Client: The site on this anti-sigma factor antagonist, from an unclassified Streptomyces, mixes acidic side chains with greasy ones. How does a nanobody cover the hydrophobic surface while accommodating the charges beside it?

The target sequence is: MANGWTVVEANEEIDIVSAPLVHAAVIRRLAEDHRHFVLDLCSTHFLDSMGLGMIVAVTKRIKTRQGSLRIACSDERLLRVFFLGGLRHIYSFHDSVEQAIAQPPSEEGLAGWPGRRN

The starting nanobody is: QVQLVESGGGLVQAGGSLRLSCAASGYTLSGSSTGWYRQAPGKERELVAGISGRGGYTYYADSVKGRFTISRDNAKNTVYLQMNSLKPEDTAVYYCAADKEDDYDGNYWGQGTQVTVSS

Predicted starting complex, target first:
């Protein structure tokens, strides 16, 4: 853990084949009572609708544990995928993992998630 | 106008085999990630096997590794799931899904085909 955050590194491409690996990593850490996550997409350059669906699924699981999720990503093409998927306003986006973990966890990480305000 | 139609389901004894087919119309499957999901009564839908559109890599859930094989026939615009050594716990409705290229608000989904494995 780094400054109270659990950092999960994603693959260079997130699609139907690689998304299960990220999902499993988050689920394992949730079972270990981790609740505050940074999804590290800094090396990711491809994300399709099936990968985006995985991110929504892990977000729901983290929210069930009253946790938080931040996204480390600076690639504008990848950020456009979140925009087109209607998710750009859901997450805090940070240019690097260092920036994402700079402040310890609070309830603000999922402030835009539907049906909840913190 | 896009349709994914599953076929090949049915009733089979444990240890048997089935081959599921997912034929696409109005959409070209080559280049798109495609996968097979299943949902048993009272359970959440789970990914069983996937084939990437970029490079043809495959994924299998641990529960089916070594028994199931996903493949794609681009000439027939069809994805297959060969299911061998079937177990009662493989009983579910099996759904085909495909990535919507440049449209991120969901996947294309088939209607599902029932697979029932008797002991």
């Amino acid at each position: 853990m780094a400054n109270g955050w659990t950092v999960v590194e994603a693959n260079e491409e997130i699609d139907i084949v690689s998304a299960p690996l990220v999902h499993a990593a988050v689920i394992r850490r949730l079972a270990e009572d981790h609740r505050h996550f940074v999804l590290d997409l800094c090396s990711t350059h491809f994300l399709d609708s099936m990968g985006l669906g995985m991110i929504v699924a892990v977000t729901k699981r983290i929210k069930t544990r009253q946790g938080s999720l931040r996204i480390a990503c600076s690639d504008e093409r990848l950020l456009r995928v979140f925009f087109l998927g209607g998710l750009r306003h859901i997450y805090s986006f940070h240019d690097s993992v260092e920036q994402a973990i700079a402040q310890p966890p609070s309830e603000e990480g999922l402030a835009g998630w539907p049906g909840r305000r913190n | 106008q896009v349709q994914l139609v599953e076929s090949g389901g049915g009733l089979v004894q444990a240890g048997g085999s089935l081959r599921l087919s997912c034929a696409a119309s109005g959409y070209t499957l080559s280049g798109s990630s495609t996968g097979w999901y299943r949902q048993a009564p009272g359970k959440e839908r789970e990914l069983v096997a996937g084939i990437s559109g970029r490079g043809g890599y495959t994924y299998y859930a641990d529960s089916v590794k070594g028994r199931f094989t996903i493949s794609r026939d681009n000439a027939k615009n069809t994805v297959y799931l060969q299911m061998n050594s079937l177990k009662p716990e493989d009983t579910a409705v099996y759904y085909c899904a495909a990535d919507k290229e440049d449209d991120y608000d969901g996947n294309y989904w088939g209607q599902g085909t029932q697979v029932t494995v008797s002991s």

Consultant: That is the difficulty, since burying a carboxylate without a partner is costly. Target loops present the acidic E13, D15 and D48 among the hydrophobic I16, V17 and F46, while helices contribute P20, S49, M50, V81 and L84. Every structure and outcome here is computed, with binding predicted from a model's assessment of the interface and never measured. Numbering runs sequentially along each chain, without an antibody scheme. Each step edits the nanobody and is compared with the reference, the best design so far.

Client: What does Y104S do in CDR3?

Consultant: Predicted binding is reduced. The tyrosine lies against target D48, S49, V81 and L84, and with serine the model finds no reliable pose. Serine is probably too small to span that patch.

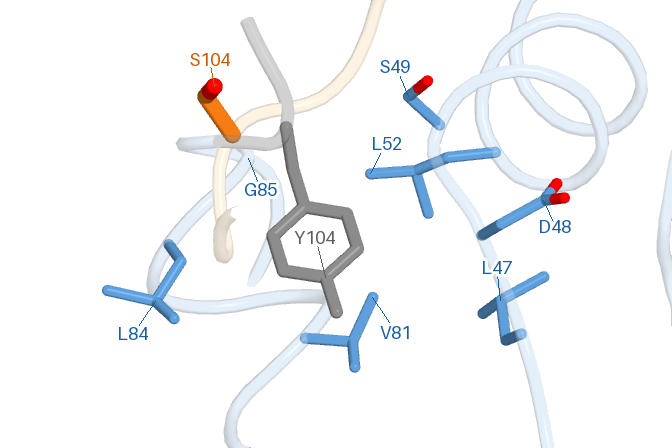
Y104S laid onto the earlier pose near target D48, S49, V81 and L84, with the old side chain gray, the new one orange and target residues blue. Each close-up shows one of several predicted models, with close polar atoms joined by dashes; a bond that most other predictions lack is treated as absent in the text.

Client: And S52A, in CDR2?

Consultant: It is disfavored by the calculation. The serine only grazes target D15, I16 and V17, yet alanine leaves the binding mode uncertain. The hydroxyl may matter locally, though such light contacts don't explain the loss.

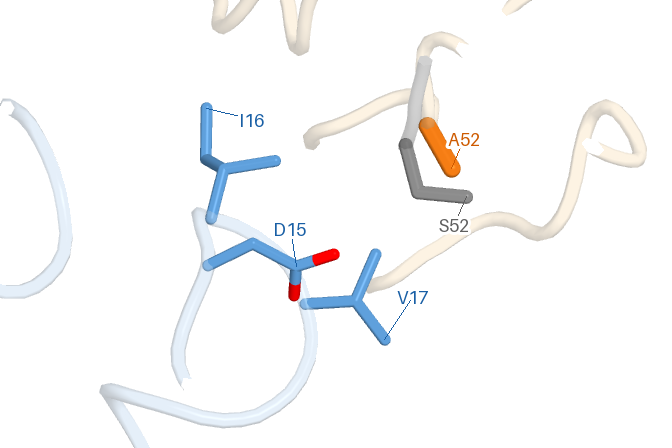
S52A laid onto the earlier pose beside target D15, I16 and V17.

Client: What about Y59M, also in CDR2?

Consultant: It underperforms in silico. The tyrosine rests on target V17 and P20, whereas the methionine variant cannot be placed with confidence. Rings stack well on proline, and a flexible chain may be a poor substitute.

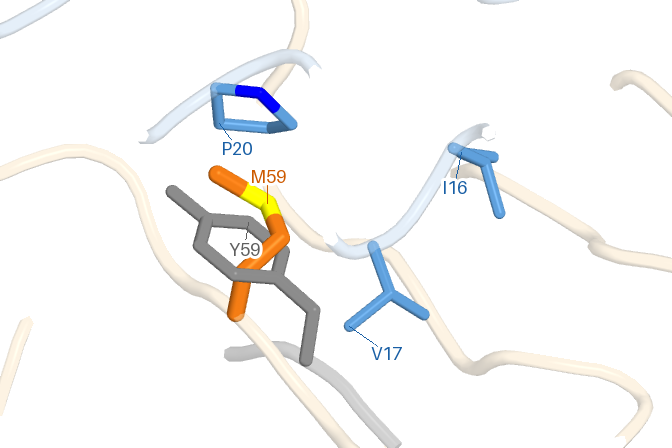
Y59M with target I16, V17 and P20.

Client: How does G35V fare in CDR1?

Consultant: It is inferior by the score. The glycine just brushes target I16, and valine yields no dependable pose. A branched side chain may crowd the space that I16 occupies.

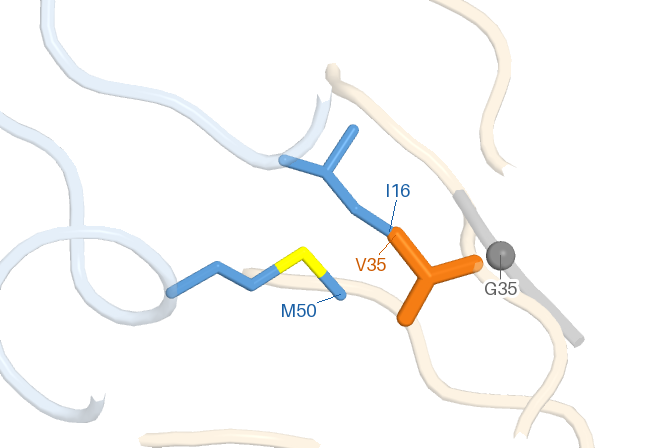
G35V laid onto the earlier pose near target I16 and M50.

Client: Back in CDR2, what does S52G give?

Consultant: Predicted affinity is lower. As with alanine, the serine's light touch on target D15, I16 and V17 gives way to an uncertain pose. Both replacements remove the hydroxyl, which suggests it has a role. The starting design remains the reference.

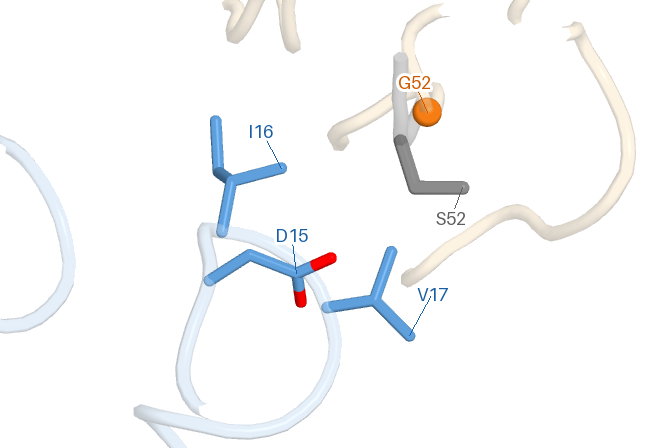
S52G laid onto the earlier pose beside target D15, I16 and V17.

Client: And Y57R, in the same loop?

Consultant: Predicted binding is improved. Tyrosine sits against target V17; arginine keeps that contact and adds salt bridges to target E13 and D15. Its hydrocarbon stem suits the valine and its positive tip suits the acids, which likely explains the gain. Y57R enters the reference.

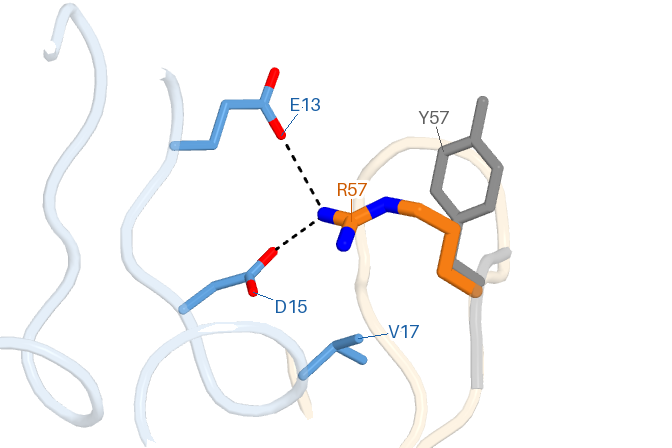
Y57R with target E13, D15 and V17.

Client: What happens with Y104H?

Consultant: Predicted binding is essentially unchanged. Histidine keeps target D48 and V81, gives up packing on S49 and L84, and picks up F46. Meanwhile, a backbone hydrogen bond to target S49 passes from nanobody K100 to G106. The exchanges seem to balance, and the reference keeps tyrosine.

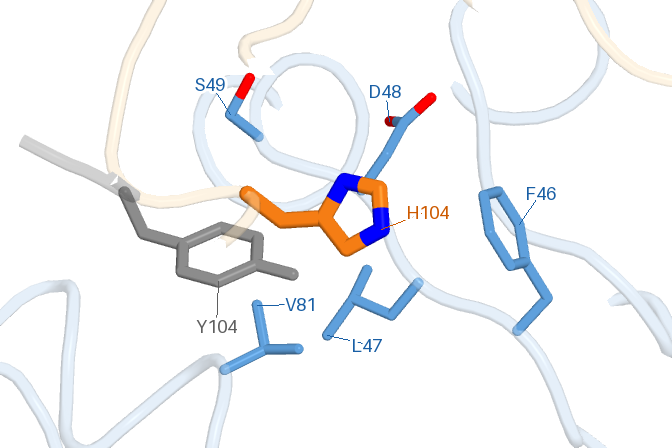
Y104H near target F46, D48, S49 and V81, with the old binder laid onto the new pose.

Client: And G106S, nearby in CDR3?

Consultant: The calculation rates it about level with the reference. Glycine and serine both merely skim target S49, so the added hydroxyl has no evident job. The edit is not kept.

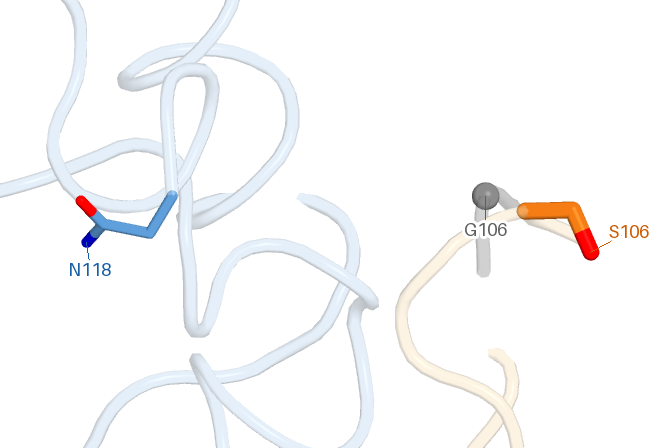
G106S with target N118.

Client: What about E101S+Y104H+N107T, all in CDR3?

Consultant: The combination outperforms the reference in silico. Position 101 has no stable target contact before or after. H104 again lies on target F46, D48 and V81, and the backbone bond to S49 again moves from nanobody K100 to G106. T107 retains the asparagine's hydrogen bond to target S49, while both it and nanobody D99 lose contact with M50.

Removing a glutamate might help near an acidic site, but no edit can take the credit, and histidine alone made little difference. All three are carried forward.

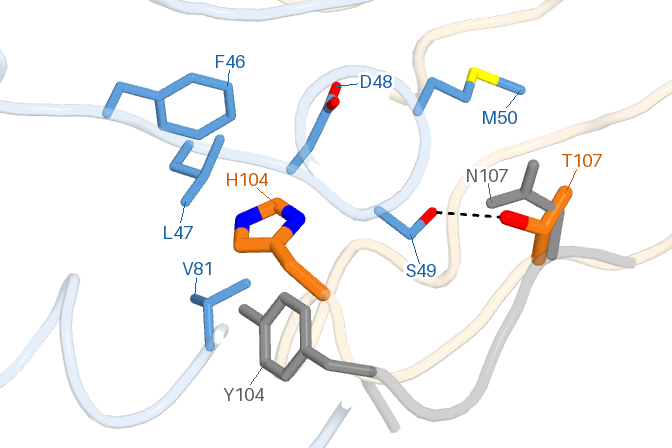
Y104H and N107T near target F46, D48, S49, M50 and V81, with the old binder laid onto the new pose.

Client: How does A97T+A98L+T107R do in that loop?

Consultant: It is disfavored by the calculation. Both alanines lightly touch target M50; afterward T97 grazes I16 and L98 has no lasting contact. R107 lies on M50 but lacks the threonine's hydrogen bond to S49. Nanobody D99 also loses its bond to the S49 backbone, and framework Y37 leaves target I16.

In return, nanobody S101 reaches target F46, and H104 shifts from F46 to L84, packing there and bonding to its backbone. Weaker anchoring at S49 plausibly outweighs these gains, though no single edit can be blamed.

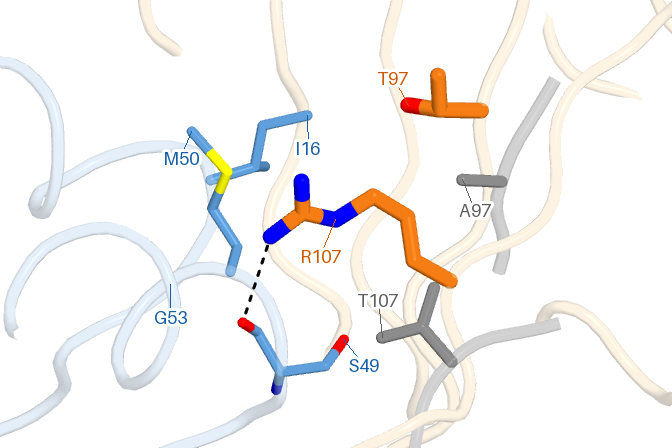
T107R and A97T with target I16, S49, M50 and G53.

Client: What does G106S do on the current reference?

Consultant: Here predicted affinity is higher. Position 106 bonds to target S49 through its backbone with either residue, but nanobody H104 now adds a backbone-to-backbone hydrogen bond with S49. Serine is less flexible than glycine and may steady the loop in that shape. Its earlier neutrality suggests that the benefit depends on the surrounding CDR3 edits. It joins the reference.

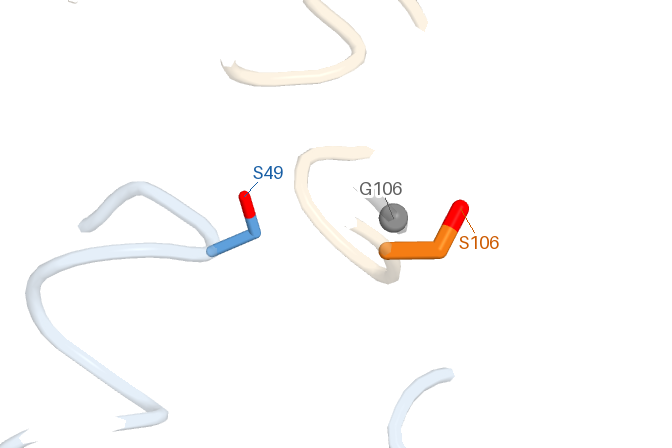
G106S with target S49.

Client: And S52F, in CDR2?

Consultant: Predicted binding is sharply reduced. Where serine fits lightly against target D15, I16 and V17, phenylalanine leaves no credible pose. The ring probably lacks room, and like alanine and glycine it offers no hydroxyl.

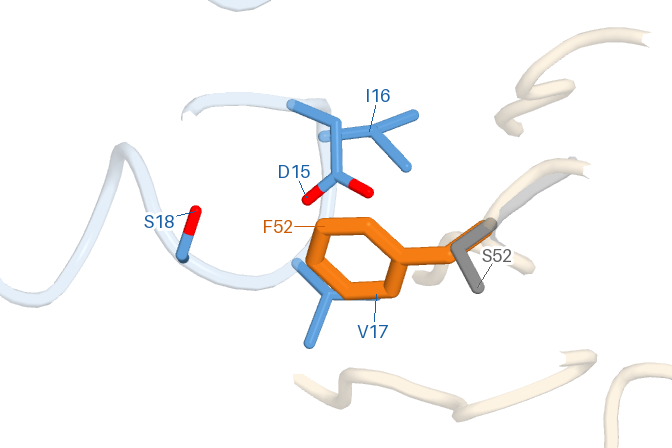
S52F laid onto the earlier pose beside target D15, I16, V17 and S18.

Client: What comes of D105A, in CDR3?

Consultant: It is superior by the score. Both residues contact target L84, although nanobody D103 stops packing there. A methyl group is a more natural neighbor for leucine than a carboxylate, so the gain may come from removing charge at a hydrophobic patch. The reference takes on D105A.

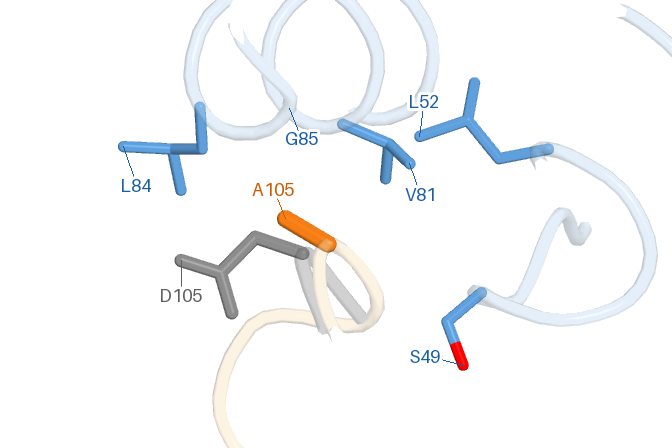
D105A with target S49, L52, V81, L84 and G85.

Client: How about Y59L?

Consultant: Predicted affinity is lower. Leucine still meets target V17 and P20, and nanobody S52 even gains a hydrogen bond to target D15, so the contacts alone don't account for it. Taken with methionine, the result suggests that hydrophobicity cannot replace a flat ring.

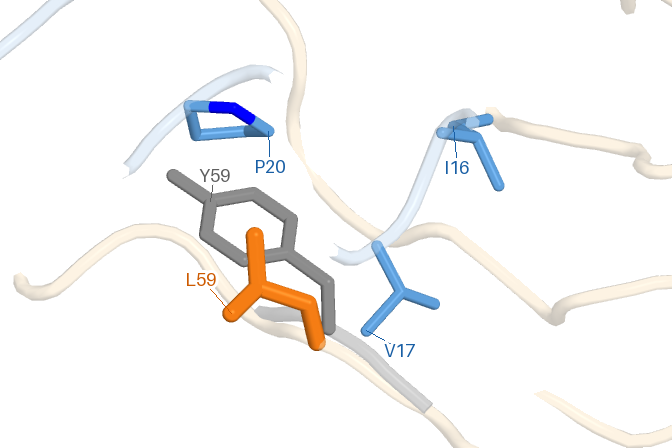
Y59L with target I16, V17 and P20.

Client: And Y59H?

Consultant: Predicted binding stays about the same. Histidine covers target V17 and P20 as tyrosine does. It is more polar than leucine or methionine but is aromatic, which supports the idea that shape matters here. Tyrosine stays in the reference.

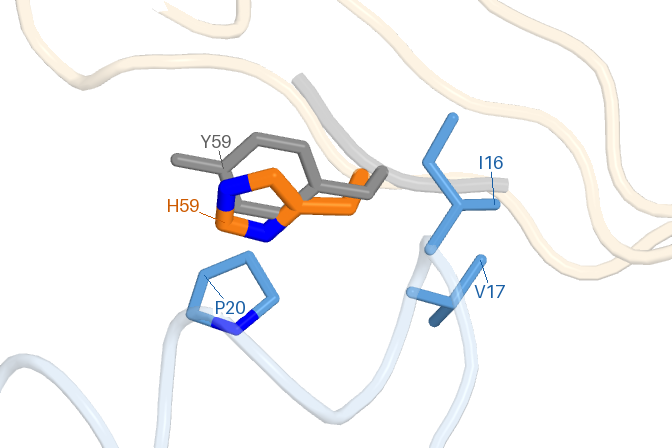
Y59H with target I16, V17 and P20.

Client: What does G50P+S52Y+Y59G do to CDR2?

Consultant: It underperforms in silico by a wide margin. In the reference, nanobody G50 grazes target I16 and V17, S52 skims the same stretch, and Y59 covers V17 and P20. The variant has no trustworthy pose. Proline constrains the backbone, tyrosine adds bulk at 52, and glycine removes the ring at 59; any of these could contribute.

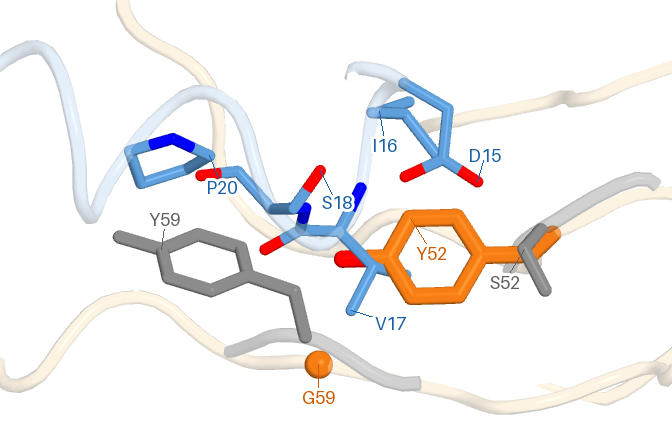
S52Y and Y59G laid onto the earlier pose near target D15, I16, V17, S18 and P20.

Client: And S33R+Y59W+D99S, across the three CDRs?

Consultant: It is strongly disfavored by the calculation. Nanobody S33 normally touches target I16 and hydrogen bonds to D48, Y59 rests on V17 and P20, and D99 bonds to the side chain and backbone of S49. After the edits, the model cannot settle on a complex.

D99 sits close to the like-charged target D48, so replacing it looks attractive, but its hydrogen bonds may repay that cost. Arginine or tryptophan could also be too large. This step cannot separate the causes.

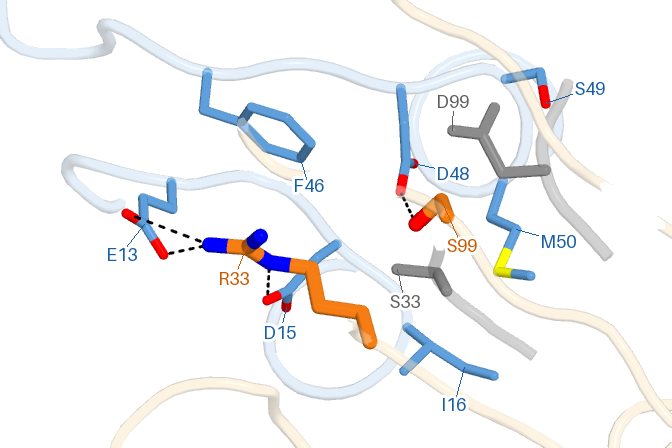
S33R and D99S laid onto the earlier pose near target E13, D15, I16, F46, D48, S49 and M50.

Client: What about D103N, in CDR3?

Consultant: Predicted affinity is effectively unchanged. Aspartate and asparagine both sit at the fringe of target V81 and L84, perhaps too loosely for charge to matter. The edit is not adopted.

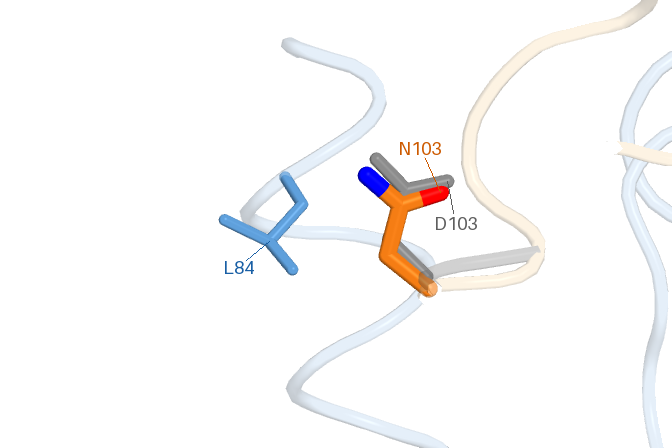
D103N with target L84.

Client: Which design comes out best overall?

Consultant: The one carrying Y57R+E101S+Y104H+D105A+G106S+N107T. It is far superior to the start by the score, and its interface is modelled with confidence.

Its sequence is: QVQLVESGGGLVQAGGSLRLSCAASGYTLSGSSTGWYRQAPGKERELVAGISGRGGRTYYADSVKGRFTISRDNAKNTVYLQMNSLKPEDTAVYYCAADKSDDHASTYWGQGTQVTVSS

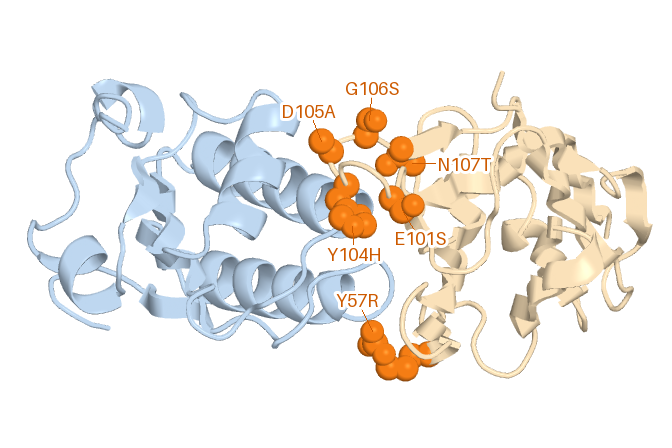
The whole final complex, with the target pale blue, the binder pale orange and side chains that differ from the start as orange spheres.

Client: So what does this target want from a binder?

Consultant: The predictions favor positive charge facing target E13 and D15. Nanobody R57 reaches both while lying on V17, and R54 pairs with E13 and rests on F46. They also favor a ring, tyrosine or histidine, at 59 over target V17 and P20, and another at 104 against D48 and V81. Target I16 is enclosed by nanobody S33 and framework Y37 and L47, with glycine preferred to valine at nearby position 35.

Around target D48 and S49, the favored design relies on hydrogen bonds, from nanobody S33 to D48 and from D99, T107 and the backbones of H104 and S106 to S49. Beside target L84, a small nonpolar residue at 105 is preferred to an acid.

The calculations argue against replacing serine 52, putting a nonaromatic chain at 59, or shrinking 104 to serine. More tentatively, since the evidence comes from combined edits, they discourage changes that disturb the hydrogen bonds to target D48 and S49.